# Redesigning a nanobody against a DUF4286 protein

The target, a DUF4286 domain-containing protein from Xanthomonadales: MSAGVVYEVNLDLDAAIADDYRAWLGPHTREILALPGFLEARIHTQLDPPAEPGRVRLSVRYRLDRQESLDAYVRDHAPRMRADAVARFGDRFSATRRVLRED

The starting nanobody, numbered sequentially: QVQLQESGGGLVQAGGSLRLSCTTSGFTFRRFAMSWFRQAPGEEREFVGAIRGGDGSTDYADSVKGRFTISRDNAKNTFYLQMNSLKTEDTAVYYCAKSNEVNHYDDEDWYDYWGQGTQVTVSS

In silico complex, binder last:
Amino acid sequence: MSAGVVYEVNLDLDAAIADDYRAWLGPHTREILALPGFLEARIHTQLDPPAEPGRVRLSVRYRLDRQESLDAYVRDHAPRMRADAVARFGDRFSATRRVLRED
Amino acid sequence: QVQLQESGGGLVQAGGSLRLSCTTSGFTFRRFAMSWFRQAPGEEREFVGAIRGGDGSTDYADSVKGRFTISRDNAKNTFYLQMNSLKTEDTAVYYCAKSNEVNHYDDEDWYDYWGQGTQVTVSS
Repeated sequence: MSAGVVYEVNLDLDAAIADDYRAWLGPHTREILALPGFLEARIHTQLDPPAEPGRVRLSVRYRLDRQESLDAYVRDHAPRMRADAVARFGDRFSATRRVLRED
Repeated sequence: QVQLQESGGGLVQAGGSLRLSCTTSGFTFRRFAMSWFRQAPGEEREFVGAIRGGDGSTDYADSVKGRFTISRDNAKNTFYLQMNSLKTEDTAVYYCAKSNEVNHYDDEDWYDYWGQGTQVTVSS
């Protein structure tokens, strides 16, 4: 049985758009959860280290059943999903990502 | 409005040097991944090198390591590609690009904004 994976998206937002981003993010994460192999999504506000002045940092953790499901998402869906965010929020956010294996 | 403008291309002899500039506007430069890609006629666009947002770490395609250097000047919103020891196979249109994504810096599908390109021609 393949090990589960966690796909962690760490967001740095302009504070001026943070409320709009959160409102968009809820439906966005629910859309992603409907894709094959996605089991759970949780949204967190980063408390430490604190965001820089005028910024808000969020972390979205998706739990997936296996690496192959994440690979398919990145290949087949991620470009459209990120294009949606860029179209809405422009350069007022940036993202880093990690992929972790559940032990 | 995000804008990227390449400059500094031209004709240069093999073994020579050239510096490309990418002038940017409309964003806080240091928060984003910036990269150079190139495309020779009849070929797919190829990653050249990138500088990451945040820590400013750089990475390069194997074909240019040791010859090309990326730097940035945050005060001028300008991103540079210093090309040394040029070879005829470096002939291409060079594009600068910006991504909201910091991790996927070598994958053109993850870049959101592109310049128009500047031609570099290396003669033997």

All structures and binding outcomes here were predicted by computer, not measured.

## Design 1

Substituting G to S at position 26, R to Y at 31, N to W at 100 and E to F at 101 was likely a major setback. Binder R31 had formed salt bridges with target D12 and E52, and binder E101 with target R97, while N100 in CDR3 had hydrogen-bonded to the target's backbone. Aromatics probably could not replace that polar chemistry, but no reliable pose emerged.

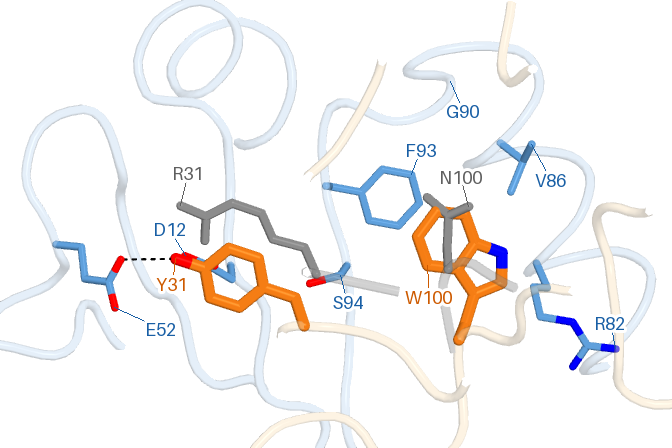
N to W at position 100 and R to Y at 31 (old side chains gray, new orange), with target D12, E52 and F93 (blue). Each close-up shows one of several predicted models, with close polar atoms joined by dashes; the text goes by what most predictions agree on, which may be fewer bonds.

## Design 2

Changing F to W at position 27, F to L at 32, N to S at 100 and Y to E at 113 was predicted to render the binder less potent than the running best. The original aromatics had rested against target D91, S94 and V86. Serine may have been too short for asparagine's hydrogen bonds, though the variant's placement was uncertain.

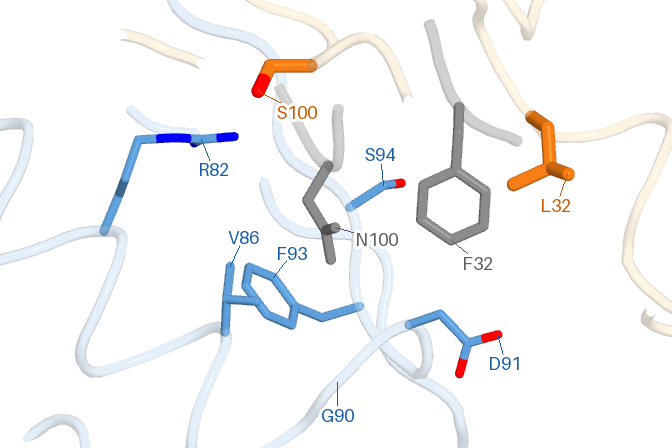
N to S at position 100 and F to L at 32, overlaid on the earlier pose, with target G90, D91, F93 and S94.

## Design 3

Probably, F to K at position 32, S to W at 99, N to Y at 100 and Y to W at 113 left the nanobody binding much less tightly. Binder N100 and Y113 had both lain against target V86. Larger rings may have crowded this patch, but there was no dependable complex to check.

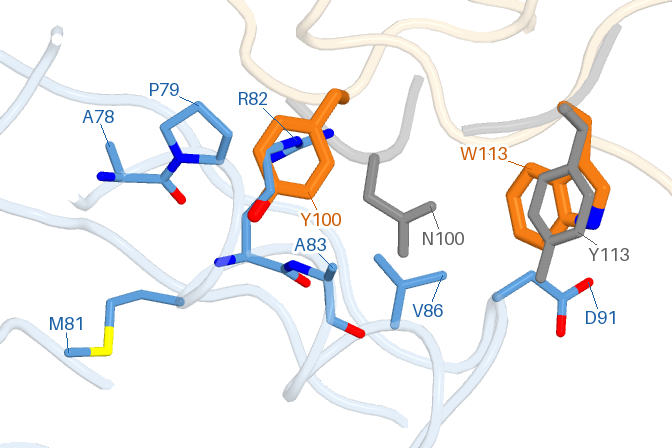
N to Y at position 100 and Y to W at 113, overlaid on the earlier pose, with target R82, V86 and D91.

## Design 4

Given F to W at position 32, the variant was expected to fall far short of the running best. This CDR1 phenylalanine had sat against target D91 and S94. Tryptophan alone abolished any convincing pose, suggesting little room for a larger ring.

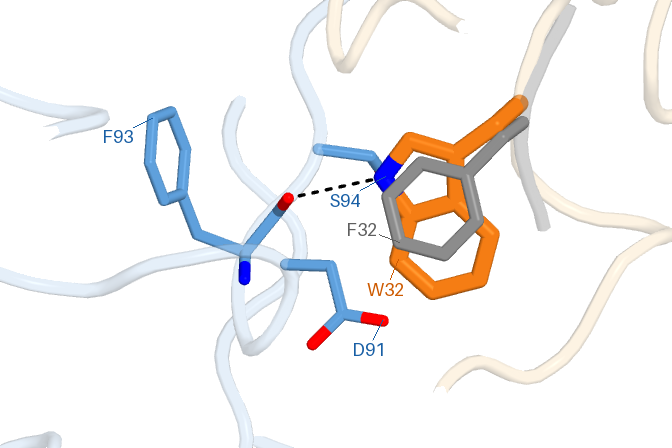
F to W at position 32, with target D91, F93 and S94.

## Design 5

For G to R at position 26, R to K at 31, K to Q at 98 and V to I at 102, the model expected binding to fall sharply. Binder G26 and K98 had only grazed target D91, whereas binder R31 made salt bridges and V102 paired backbones with target A95. With no trustworthy pose, the damage could not be assigned.

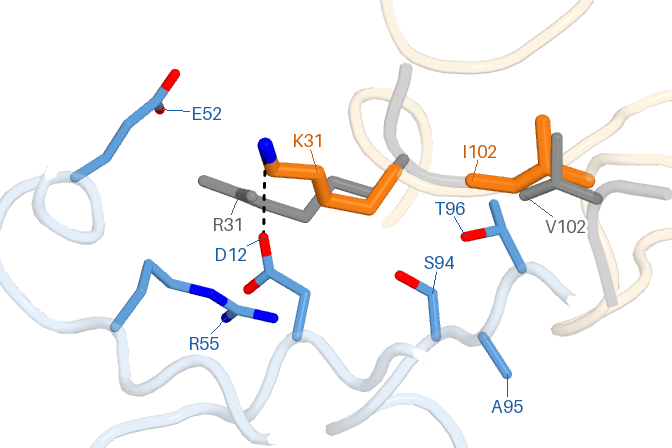
R to K at position 31 and V to I at 102, with target D12, E52, A95 and T96.

## Design 6

With S to Y at position 99 and N to L at 103, the predicted interaction was greatly weakened. Binder S99 had brushed target R82, and binder N103 had hydrogen-bonded to the backbone of target R97. Leucine's side chain cannot make that bond, and tyrosine may have crowded CDR3, but the complex was too uncertain to tell.

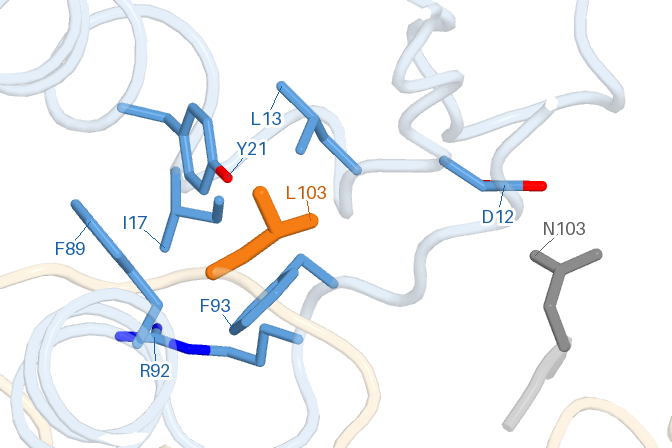
N to L at position 103, overlaid on the earlier pose, with target D12, F89, R92 and F93.

## Design 7

R to Y at position 30 was likely a setback. The CDR1 arginine had formed a salt bridge with E52, in a target loop. Neutral tyrosine gave no settled pose, suggesting that the charge pair helped anchor the binder.

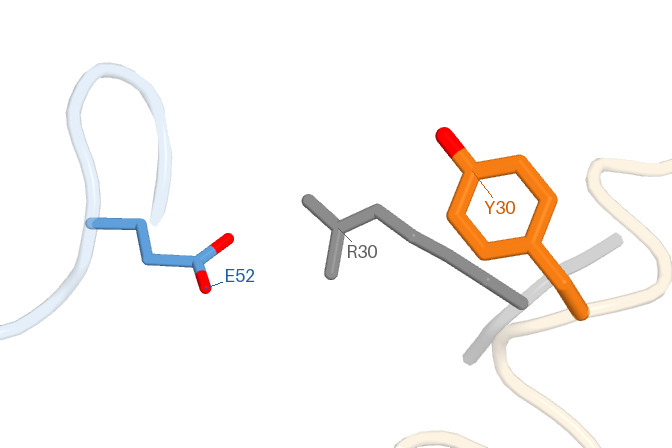
R to Y at position 30, with target E52.

## Design 8

F to Y at position 32 with E to D at 101 was predicted to make the binder far less potent. Both are conservative, yet the variant could not be placed reliably. The added hydroxyl may have fitted poorly beside target D91 and S94, or the shorter acid may have met target R97 less comfortably.

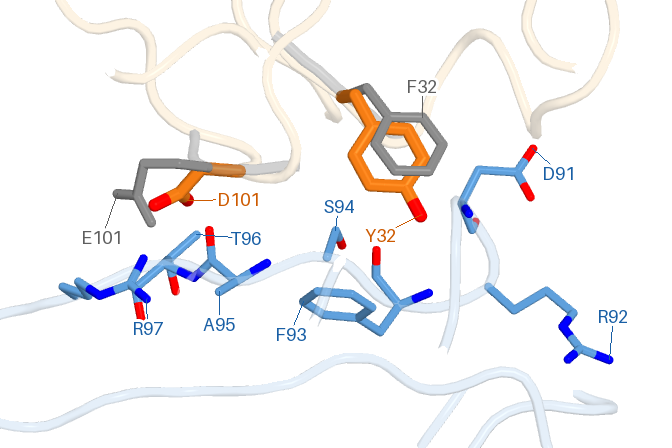
E to D at position 101 and F to Y at 32, overlaid on the earlier pose, with target D91, S94 and R97.

## Design 9

V to T at position 102 and D to P at 112 probably left the nanobody binding much more tightly, and this became the running best. Threonine, shaped like valine, kept the backbone pairing with target A95 and added a hydrogen bond to T96 on the same strand. Proline stayed against target V86 but gave up the salt bridge to target R82, and binder N103 lost its hold on the strand. A better polar match or a stiffer CDR3 may have outweighed the losses.

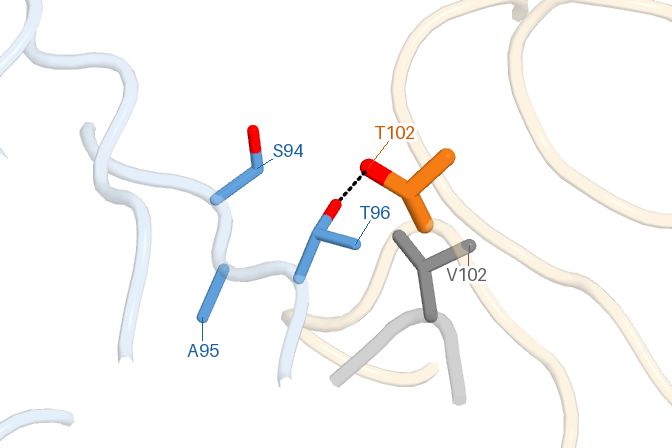
V to T at position 102, with target S94, A95 and T96.

## Design 10

Given R to Q at position 31, T to Q at 102, N to D at 103 and Y to H at 113, the variant was expected to trail the new running best badly. It lost the charge facing target D12 and E52 and the hydroxyl facing target T96. Either could have mattered, but no credible pose remained.

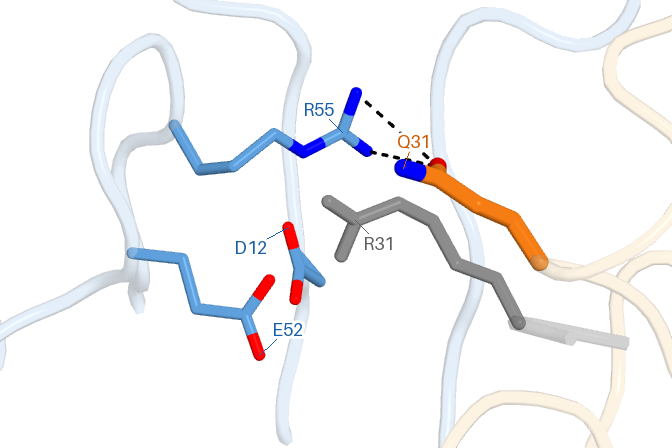
R to Q at position 31, with target D12, E52 and R55.

## Design 11

For W to E at position 110, the model expected binding to drop steeply. The CDR3 tryptophan had lain against target R82 and R97. An acid might seem a natural partner for them, yet it yielded no reliable complex, so these arginines apparently favored a broad aromatic surface here.

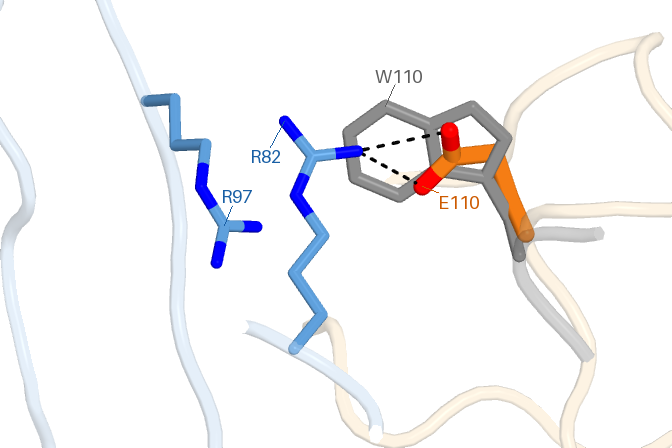
W to E at position 110, with target R82 and R97.

## Design 12

With M to I at position 34, E to D at 101, D to E at 109 and P to D at 112, the computed interaction was much weakened. Binder I34 stayed off the interface, while D101 still paired with target R97, E109 reached target P79, and D112 regained its salt bridge to target R82. These contacts did not explain the loss; the shorter acid at 101 or a looser loop without proline might.

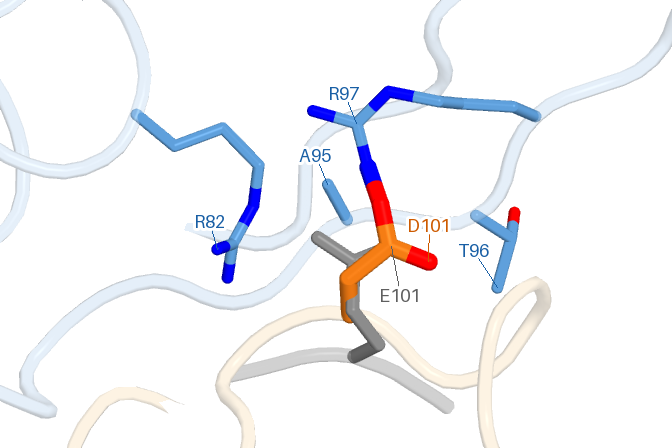
E to D at position 101, with target A95 and R97.

## Design 13

H to F at position 104 was likely a wash, and was not kept. Although in CDR3, neither side chain made steady contact with the target.

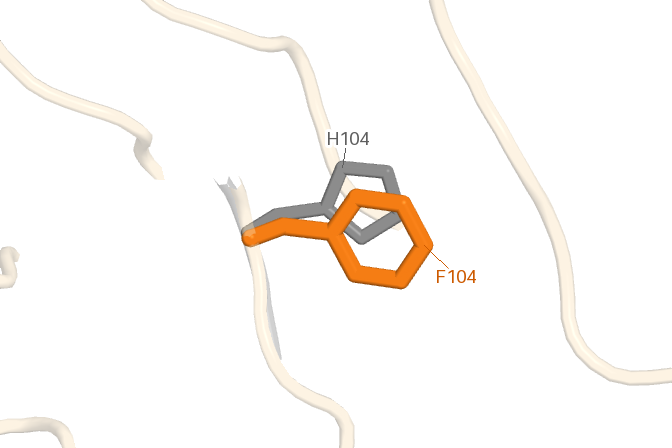
H to F at position 104, with no target residue near enough to draw.

## Design 14

R to D at position 31 with N to Y at 103 was predicted to render the binder much less potent. Binder N103 had no lasting contact to lose, whereas the charge reversal put an acid where arginine had paired with target D12 and E52. Repulsion was plausible, though the pose was unresolved.

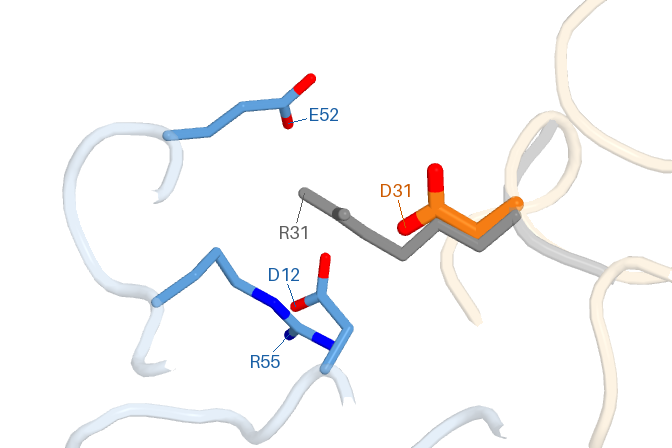
R to D at position 31, overlaid on the earlier pose, with target D12, E52 and R55.

## Design 15

Probably, G to R at position 26 left the nanobody binding more tightly, and it was carried forward. Glycine had scarcely reached target D91; arginine lay against it and formed a salt bridge. Binder K98 also paired with that aspartate as binder F27 lost contact, so positive charge seemed to suit this target loop. In design 5, the accompanying substitutions had presumably masked the benefit.

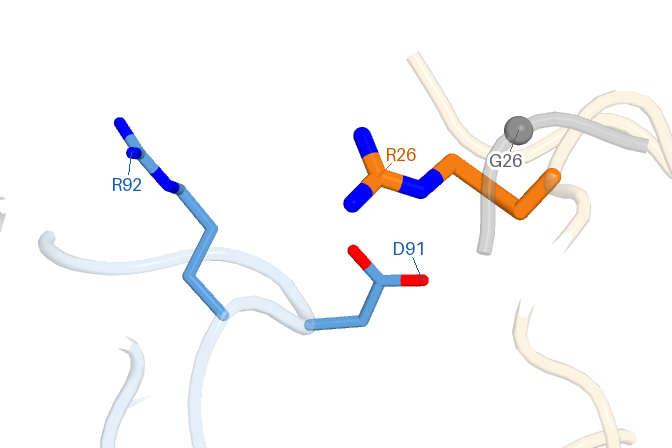
G to R at position 26, with target D91 and R92.

## Design 16

Given R to G at position 26 and E to D at 101, the variant was expected to fall far below the running best. Glycine surrendered the salt bridge to target D91. Binder D101 still paired with target R97 but lost glutamate's packing against it and target A95. The drop exceeded the gain in design 15, suggesting that the shorter acid had its own cost.

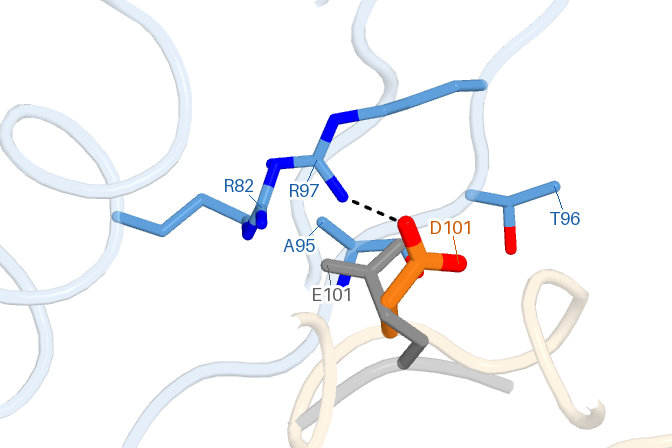
E to D at position 101, with target A95, T96 and R97.

## Design 17

For K to F at position 98 and E to W at 101, the model expected binding to fall. Phenylalanine made no steady contact, while tryptophan spread across target R82, V86, F93, A95 and R97. The extra packing apparently did not repay the lost salt bridges to target D91 and R97.

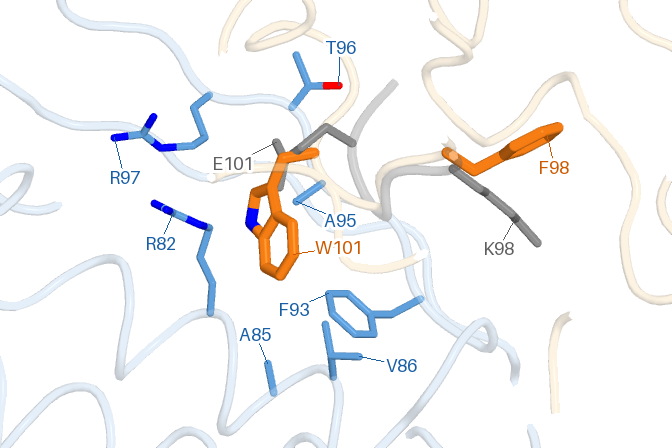
E to W at position 101 and K to F at 98, with target R82, V86, F93 and R97.

## Design 18

With F to H at positions 27 and 32, R to N at 52 and D to E at 109, the predicted interaction was strengthened, giving a new running best. Binder H32 stayed against target D91 and S94 and added a hydrogen bond to the backbone of target F93. The longer E109 formed a salt bridge with target R82, while binder positions 27 and 52 remained out of contact. Either new bond may have helped; neither was tested alone.

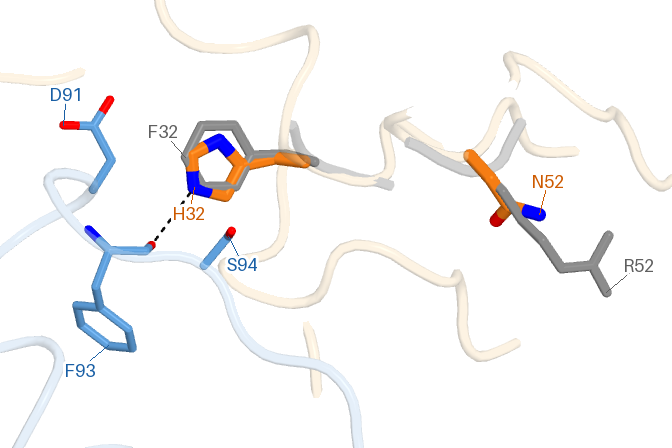
F to H at position 32 and R to N at 52, with target D91, F93 and S94.

## The overall best

Design 18 was best, with a confidently modelled interface and predicted binding far better than the start's. It combined its own substitutions with T102 and P112 from design 9 and R26 from design 15.

Final sequence: QVQLQESGGGLVQAGGSLRLSCTTSRHTFRRHAMSWFRQAPGEEREFVGAINGGDGSTDYADSVKGRFTISRDNAKNTFYLQMNSLKTEDTAVYYCAKSNETNHYDDEEWYPYWGQGTQVTVSS

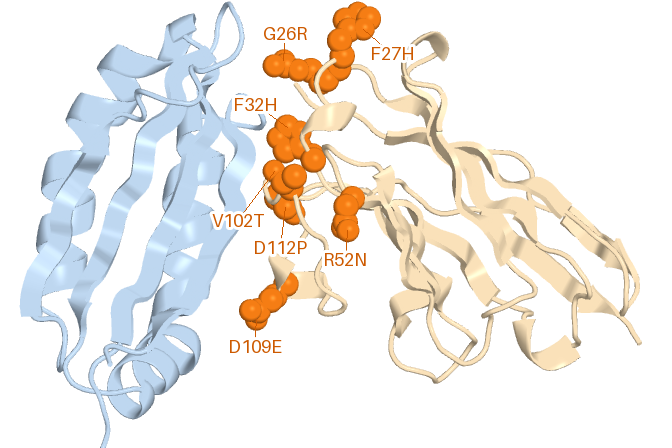
The final complex, target pale blue and binder pale orange, with side chains that differ from the start as orange spheres.

## What this target wants

The predictions favored positive charge facing the target's acidic loops: binder R26 and K98 at target D91, and binder R30 and R31 at target E52. Along the target strand from F93 to R97, they favored backbone pairing through binder N100 and T102, with a full-length glutamate at 101. The target's R82 and V86 region suited tryptophan at binder position 110 and, in combination with other changes, glutamate at 109 and proline at 112. Binder position 32 suited a compact ring, phenylalanine or histidine.

The predictions disfavored tryptophan at 32, tyrosine at 30 and an acid at 110. Every design replacing binder R31, N100 or E101 also fared worse, though always alongside other substitutions. Overall, well-placed charges and hydrogen bonds were favored over added aromatic bulk.